The target is a C-type lectin domain-containing protein from Aspergillus, and the binder is a 113-residue nanobody. The site is a face of beta strands, bordered by loops and short helical stretches.

Target sequence: MLFAIASLLTTALAAQGALAASTTSTLGTQHCHSADQYGKYKDVKARVQQFGASMACYKKGGIISSGDSPISWYVTGANDKPGYNYGISWIDGCEGEPQNSSTPVDGATCEDLLIGNWKNCNNNGAGGWIDAGCVRYTFYPSV

Starting nanobody: QVQLVESGGGLVQPGRSLRLSCAASGYDFSNWNHAWYRQAPGKQRELVASINGNGGANYADSVKGRFTISRDNGKNTVYLQMNSLKPEDTAVYYCNVFGTSYWGQGTQVTVSS

Structure prediction before any mutation:
Amino acid sequence: MLFAIASLLTTALAAQGALAASTTSTLGTQHCHSADQYGKYKDVKARVQQFGASMACYKKGGIISSGDSPISWYVTGANDKPGYNYGISWIDGCEGEPQNSSTPVDGATCEDLLIGNWKNCNNNGAGGWIDAGCVRYTFYPSV
Amino acid sequence: QVQLVESGGGLVQPGRSLRLSCAASGYDFSNWNHAWYRQAPGKQRELVASINGNGGANYADSVKGRFTISRDNGKNTVYLQMNSLKPEDTAVYYCNVFGTSYWGQGTQVTVSS
């Protein structure tokens, strides 16, 4: 959180500014899907990953809150090869203010999180998920 | 609101069959993979089967050849046909929108003589 936005905190000590408290989402740990689920499909081309992540993040993404429908973007596979799913969803039961799913945390973009679910899991391309605040970012192959 | 409601559990003798259903609502069902998980008393929850939007399925080794996952996109429903049930299949079975935190409340399956 930028200290320039934290003028509300100075008034809590002596005076607080008019800014709405900016919340920085907390980035969770990487989780990886079981390799046995998808066994056949190791890797996704980087360009396909960038395209699918960008579509989920900016075509479908935006402000998300409790009760909103999960967001998905599907990139079709060629010739019966797997497609790829990029998902963004509110964590069920998580109590929090609405979040901008397109800008999840300082220092990592929405695309970084979705592509990271592929890059950071050594599981034959099965993908994974990671949470930022109340929002879950997931990637998995889909055939 | 996403809802998943499982049904079809019960008490059966070894060797018998059960069919579980998971009725889904509140999201674009066709665009998501779905999974059945189970949790036996004192055990960690384990993946049983998953299904993609086109009907492609994957299974845990312990259930291959006995269980069949299927889906009906017109009814927003996922099924688990469980044949040749064994006592070690006793668990609460949960439906999940794969890759998300959305779960049903579970249905109990008990396989006992």

Every structure and outcome here is computed, with binding judged from predicted interfaces rather than measured. Numbering runs sequentially along each chain, without an antibody scheme. Swaps are always in the nanobody, and each mutant is built on and compared with the baseline, the best design so far.

Does D28V/N52Y/G99Q give the target a stronger predicted partner? In the baseline, N52 in CDR2 packs on target V143. D28 in CDR1 only grazes target S69, and G99 in CDR3 brushes target H33, W129, R136 and T138.

Result: No, a far weaker one, with no reliable pose. The larger side chains at 52 and 99 may crowd the interface, but the three swaps can't be separated.

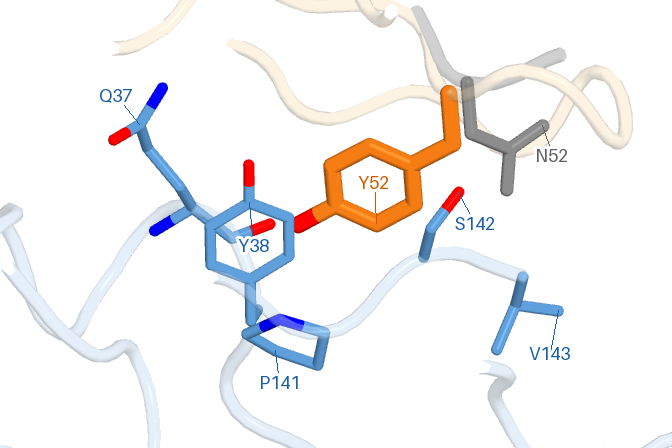
N52Y laid onto the baseline pose near target Y38, S142 and V143, with the old side chain gray, the new one orange and target residues blue. Here and below, any dashes link polar atoms that lie close in one sampled model; the text counts only contacts that most of the models share.

Is G53S, in CDR2, predicted to be harmful or helpful? The glycine makes only glancing contact with target S142.

Result: Very harmful, apparently. The serine finds no steady partner, while nanobody N31 loses its backbone hydrogen bond to target N85 and N52 slips off target V143. The loop may need a backbone shape that glycine adopts more easily.

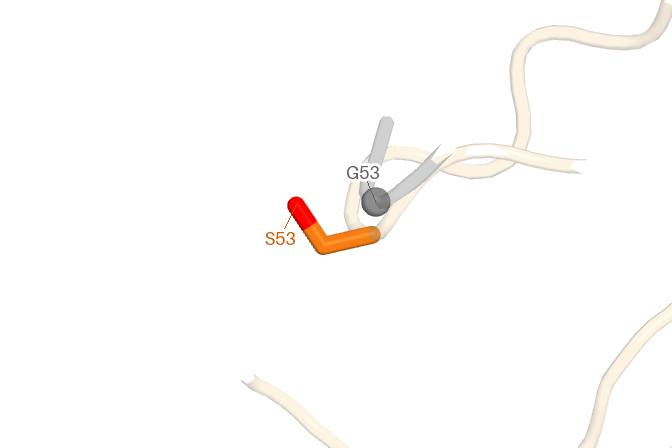
G53S, with no target residue close enough to draw.

How would you describe the modelled impact of F98G? This CDR3 phenylalanine rests against three target rings, H33, Y38 and Y140.

Result: Strongly negative, most likely. The model can no longer place the nanobody with confidence. In this baseline, removing the ring probably leaves a gap that nothing fills.

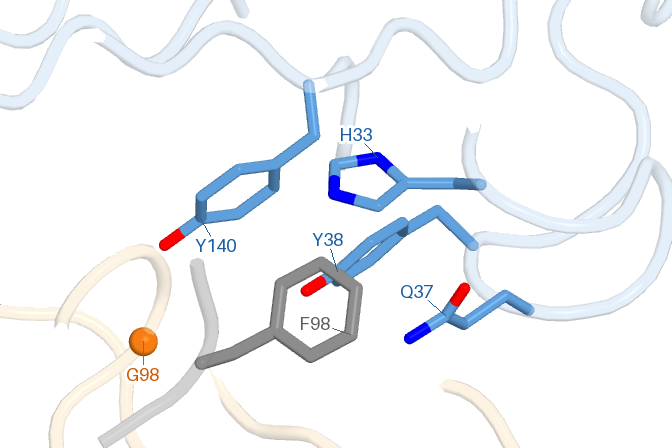
F98G beside target H33, Y38 and Y140.

Is predicted binding diminished in the G56L/F98D/S101R mutant? G56 in CDR2 skims target V143, and F98 sits against the three rings. S101 in CDR3 packs on target I91 and hydrogen-bonds to the backbone of D92.

Result: Yes, greatly, and no dependable pose emerges. A charge among the rings could be costly, as could a long arginine replacing a small serine, though no single swap can be blamed.

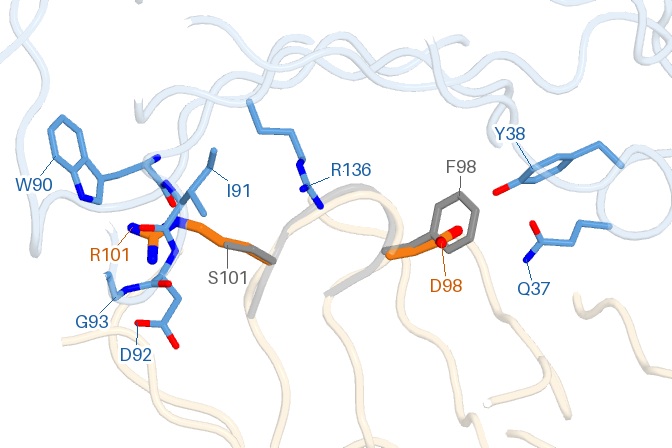
F98D and S101R laid onto the baseline pose near target Y38, I91, D92 and R136.

Does Y27H/S50K/F98P make a stronger partner in the model? Y27 in CDR1 leans on target P70, S50 in CDR2 just reaches target Q37, and F98 holds its aromatic contacts.

Result: No, a much weaker one, without a convincing pose. Proline removes both the aromatic ring and a backbone hydrogen-bond donor, which may matter, but the other swaps could contribute too.

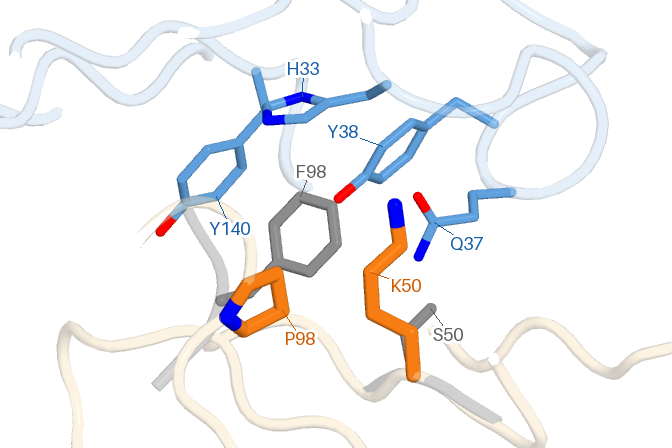
F98P and S50K laid onto the baseline pose near target H33, Q37, Y38 and Y140.

Is G99D expected to harm or help? This glycine lies lightly against target H33, W129, R136 and T138.

Result: It harms badly, it seems, leaving the pose uncertain. Target R136 might look like a partner for aspartate, but there may be no room here for a side chain.

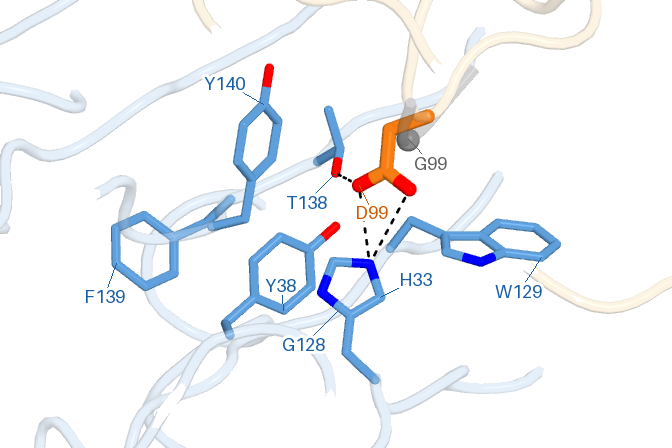
G99D near target H33, Y38, W129 and T138.

What impact does G26L have on predicted binding? G26, in CDR1, hardly touches target S69.

Result: Positive, most likely, and this mutant becomes the baseline. L26 takes over packing on target P70 from nanobody Y27, which gains a backbone hydrogen bond to target S69. Nanobody D28 adds a salt bridge to target K60 and a hydrogen bond to the backbone of S72. Leucine suits proline's nonpolar ring, and it seems to settle the neighbouring loop residues too.

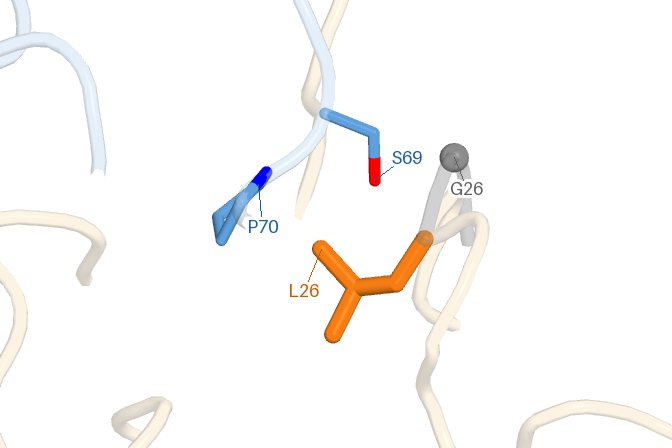
G26L beside target S69 and P70.

Does N52S/N54R/Y102L diminish modelled binding? N52 now packs on target S142 and V143 and hydrogen-bonds to the S142 backbone, while N54 in CDR2 grazes target Y74. Y102 in CDR3 lies against target P70, W90 and D92, with a hydrogen bond to the W90 backbone.

Result: Yes, severely, and no trustworthy pose remains. Leucine lacks tyrosine's broad ring and hydroxyl, making Y102L a plausible cause, though it isn't tested alone.

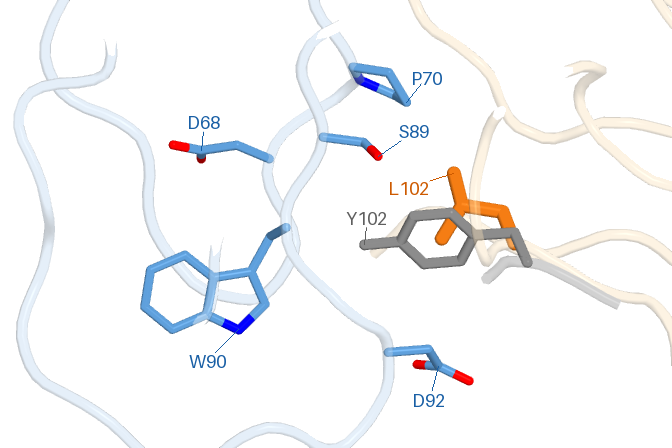
Y102L near target P70, W90 and D92.

Is N33I/N52S/F98G a stronger predicted partner? Nanobody N33, in CDR1, packs on target Y140, makes a backbone hydrogen bond to it, and also bonds to S142 and the V143 backbone. N52 contacts target S142 and V143, and F98 still meets the three rings.

Result: Yes, a stronger one, and all three swaps join L26 in the baseline. I33 packs on target Y38 and Y140 and keeps the backbone bond, while G98 makes its own backbone bond to Y140. S52 packs on target S142 and bonds to the V143 backbone.

Elsewhere, nanobody N31 gains contacts with target S72 and Y74, and S50 bonds to the target Q37 backbone. Nanobody W32 loses its packing on target I71 and Y140, and N58 its bond to the V143 backbone.

F98G alone was very damaging in the starting design, so context matters. Perhaps isoleucine takes over the nonpolar packing while glycine lets the backbone approach, but the credit belongs to the set.

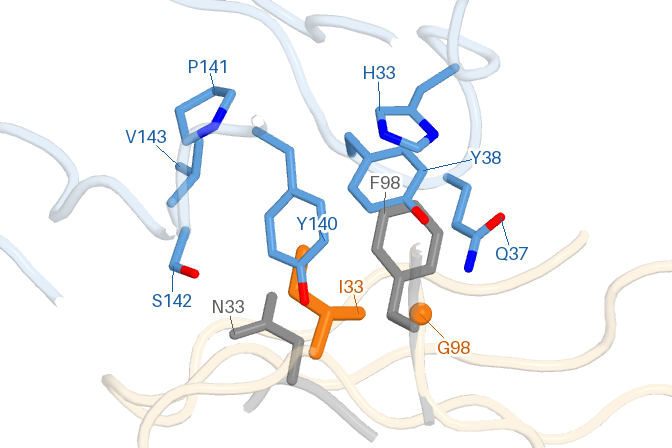
N33I and F98G near target H33, Y38, Y140 and S142.

Is L26G/I33T/S52N harmful or helpful in the prediction? L26 covers target P70, I33 packs on target Y38 and Y140, and S52 contacts target S142 and V143.

Result: Very harmful, apparently, with no settled pose. The mutant gives up two hydrophobic side chains while position 98 still has none, which may leave too little packing.

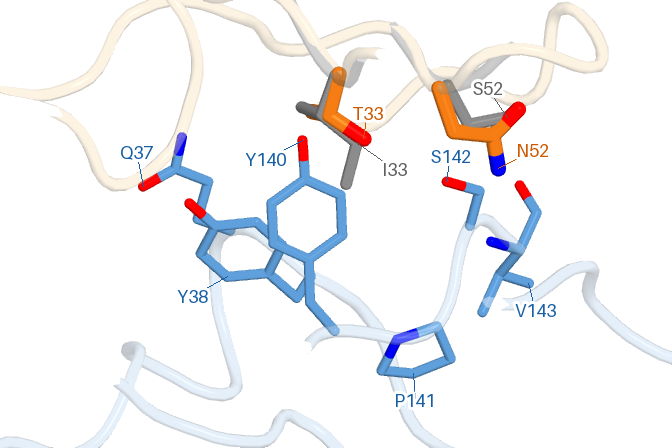
I33T and S52N laid onto the baseline pose near target Y38, Y140, S142 and V143.

How does S101G affect computed binding? The serine touches target I91 and hydrogen-bonds to the D92 backbone.

Result: Very negatively, most likely, and the pose becomes unreliable. Glycine removes a small polar side chain and adds flexibility, either of which could loosen this end of CDR3.

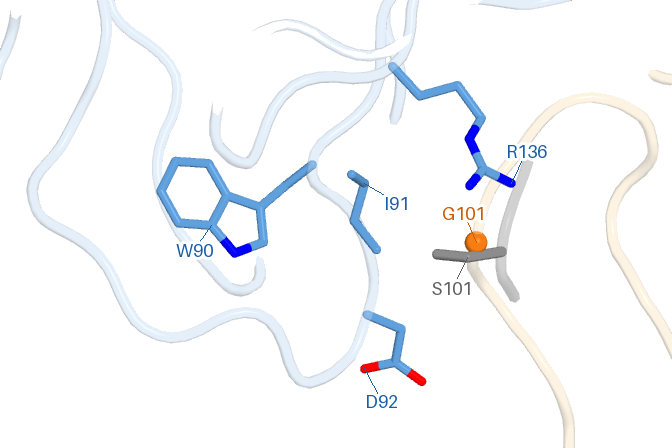
S101G beside target W90, I91 and D92.

Is predicted binding diminished by T100L? This CDR3 threonine nestles against target P70 and S89.

Result: Yes, sharply, with no clear pose. Although leucine suits P70 from position 26, this spot may need threonine's compact shape or its hydroxyl.

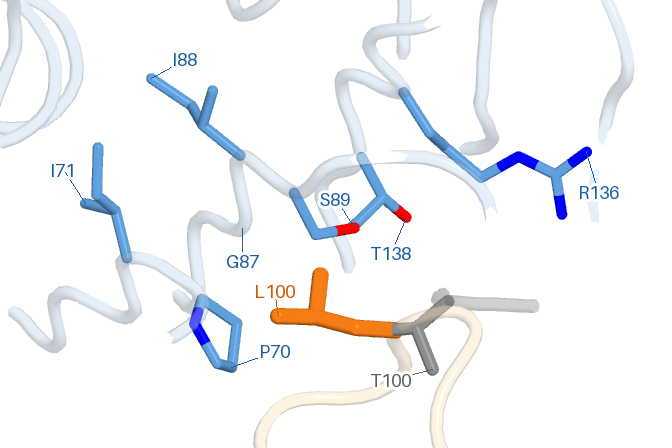
T100L near target P70, S89 and T138.

Does G99A offer the target a stronger partner, as modelled? In this baseline, G99 makes a backbone hydrogen bond to target Y38.

Result: No, a far weaker one that the model can't place reliably. Even a methyl group appears to be too much. With the aspartate and glutamine mutants, this suggests a tight space or a backbone shape that favors glycine.

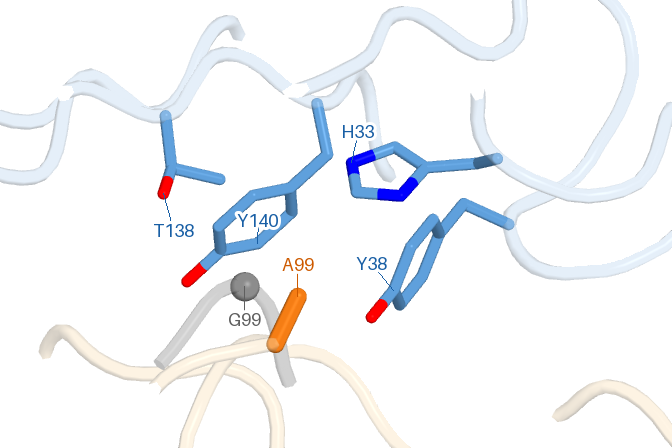
G99A near target H33, Y38, T138 and Y140.

Is G98D predicted to hurt or help? G98 contacts target Y140 through a backbone hydrogen bond.

Result: It hurts considerably, it appears, and no firm pose is found. Aspartate would put a charge beside the target's tyrosines, probably with little to compensate for shedding its water.

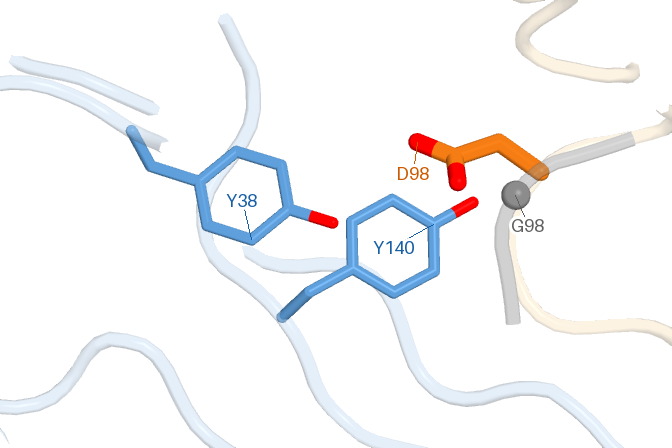
G98D beside target Y38 and Y140.

What is the expected impact of L26S/N58Y/T100H? L26 packs on target P70, N58 in CDR2 brushes target Y38 and G39, and T100 rests on target P70 and S89.

Result: Strongly negative, most likely, with the pose in doubt. Serine offers less nonpolar surface at 26, and histidine, like leucine, may be too big at 100. Their shares, and that of N58Y, are unknown.

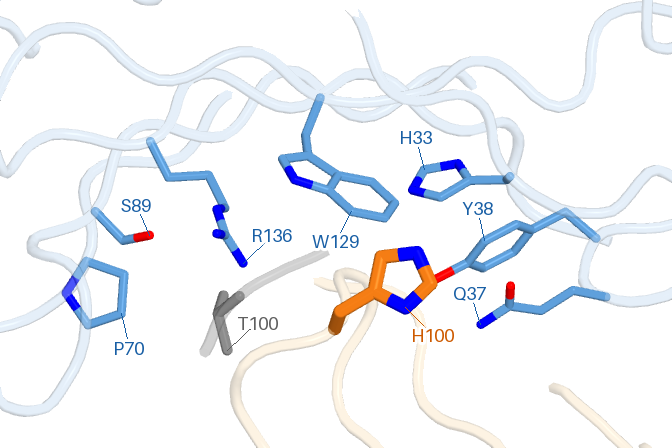
T100H near target P70, S89, W129 and R136.

Does the L26G/H34Q/G98F mutant show diminished binding in the model? L26 sits on target P70, H34 in CDR1 has no lasting target contact, and G98 bonds to target Y140 through its backbone.

Result: Yes, heavily diminished, without a credible pose. The restored phenylalanine may compete with nanobody I33 for space, but losing L26 or altering H34 could also be responsible.

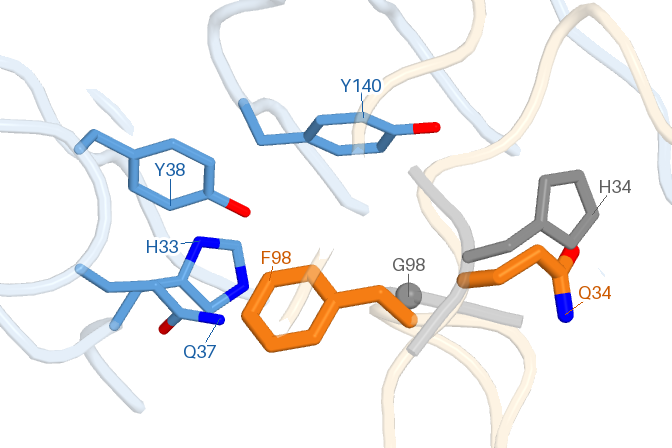
G98F and H34Q near target H33, Y38 and Y140.

The best design overall is the start plus G26L/N33I/N52S/F98G. It is predicted to bind far better than the start, with a confidently modelled interface.

Final nanobody: QVQLVESGGGLVQPGRSLRLSCAASLYDFSNWIHAWYRQAPGKQRELVASISGNGGANYADSVKGRFTISRDNGKNTVYLQMNSLKPEDTAVYYCNVGGTSYWGQGTQVTVSS

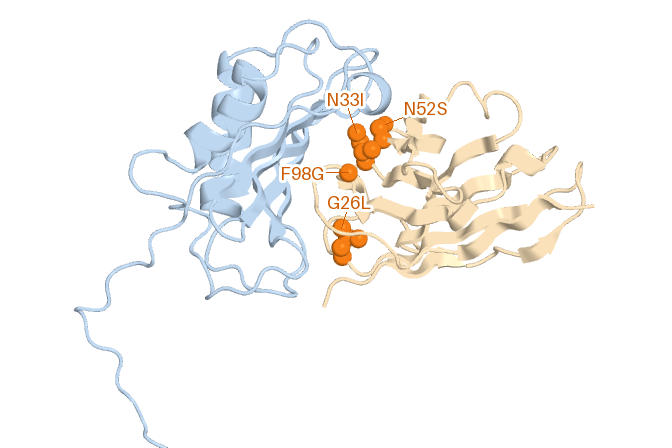
The final complex, with the target pale blue, the nanobody pale orange and side chains that differ from the start as orange spheres.

So what does this target want? The predictions favor nonpolar packing in two places. Around target P70 they favor leucine at nanobody position 26, alongside W32, a compact T100 and an aromatic Y102. At target Y38 and Y140 they favor hydrophobic I33 together with glycines at 98 and 99, whose backbones hydrogen-bond to those tyrosines.

Polar contacts complete the modelled interface. Nanobody D28 pairs with target K60, N31 with S72, and N54 with Y74, while nanobody Y37 and S50 bond to target Q37. Serines at 52 and 101 reach the target backbone at V143 and D92, and Y102 reaches it at W90.

The predictions argue against adding a side chain at 53 or 99, a negative charge at 98, more bulk at 100, or glycine at 101. They also argue against removing the ring at 98 by itself: glycine there is favored only in the company of L26, I33 and S52.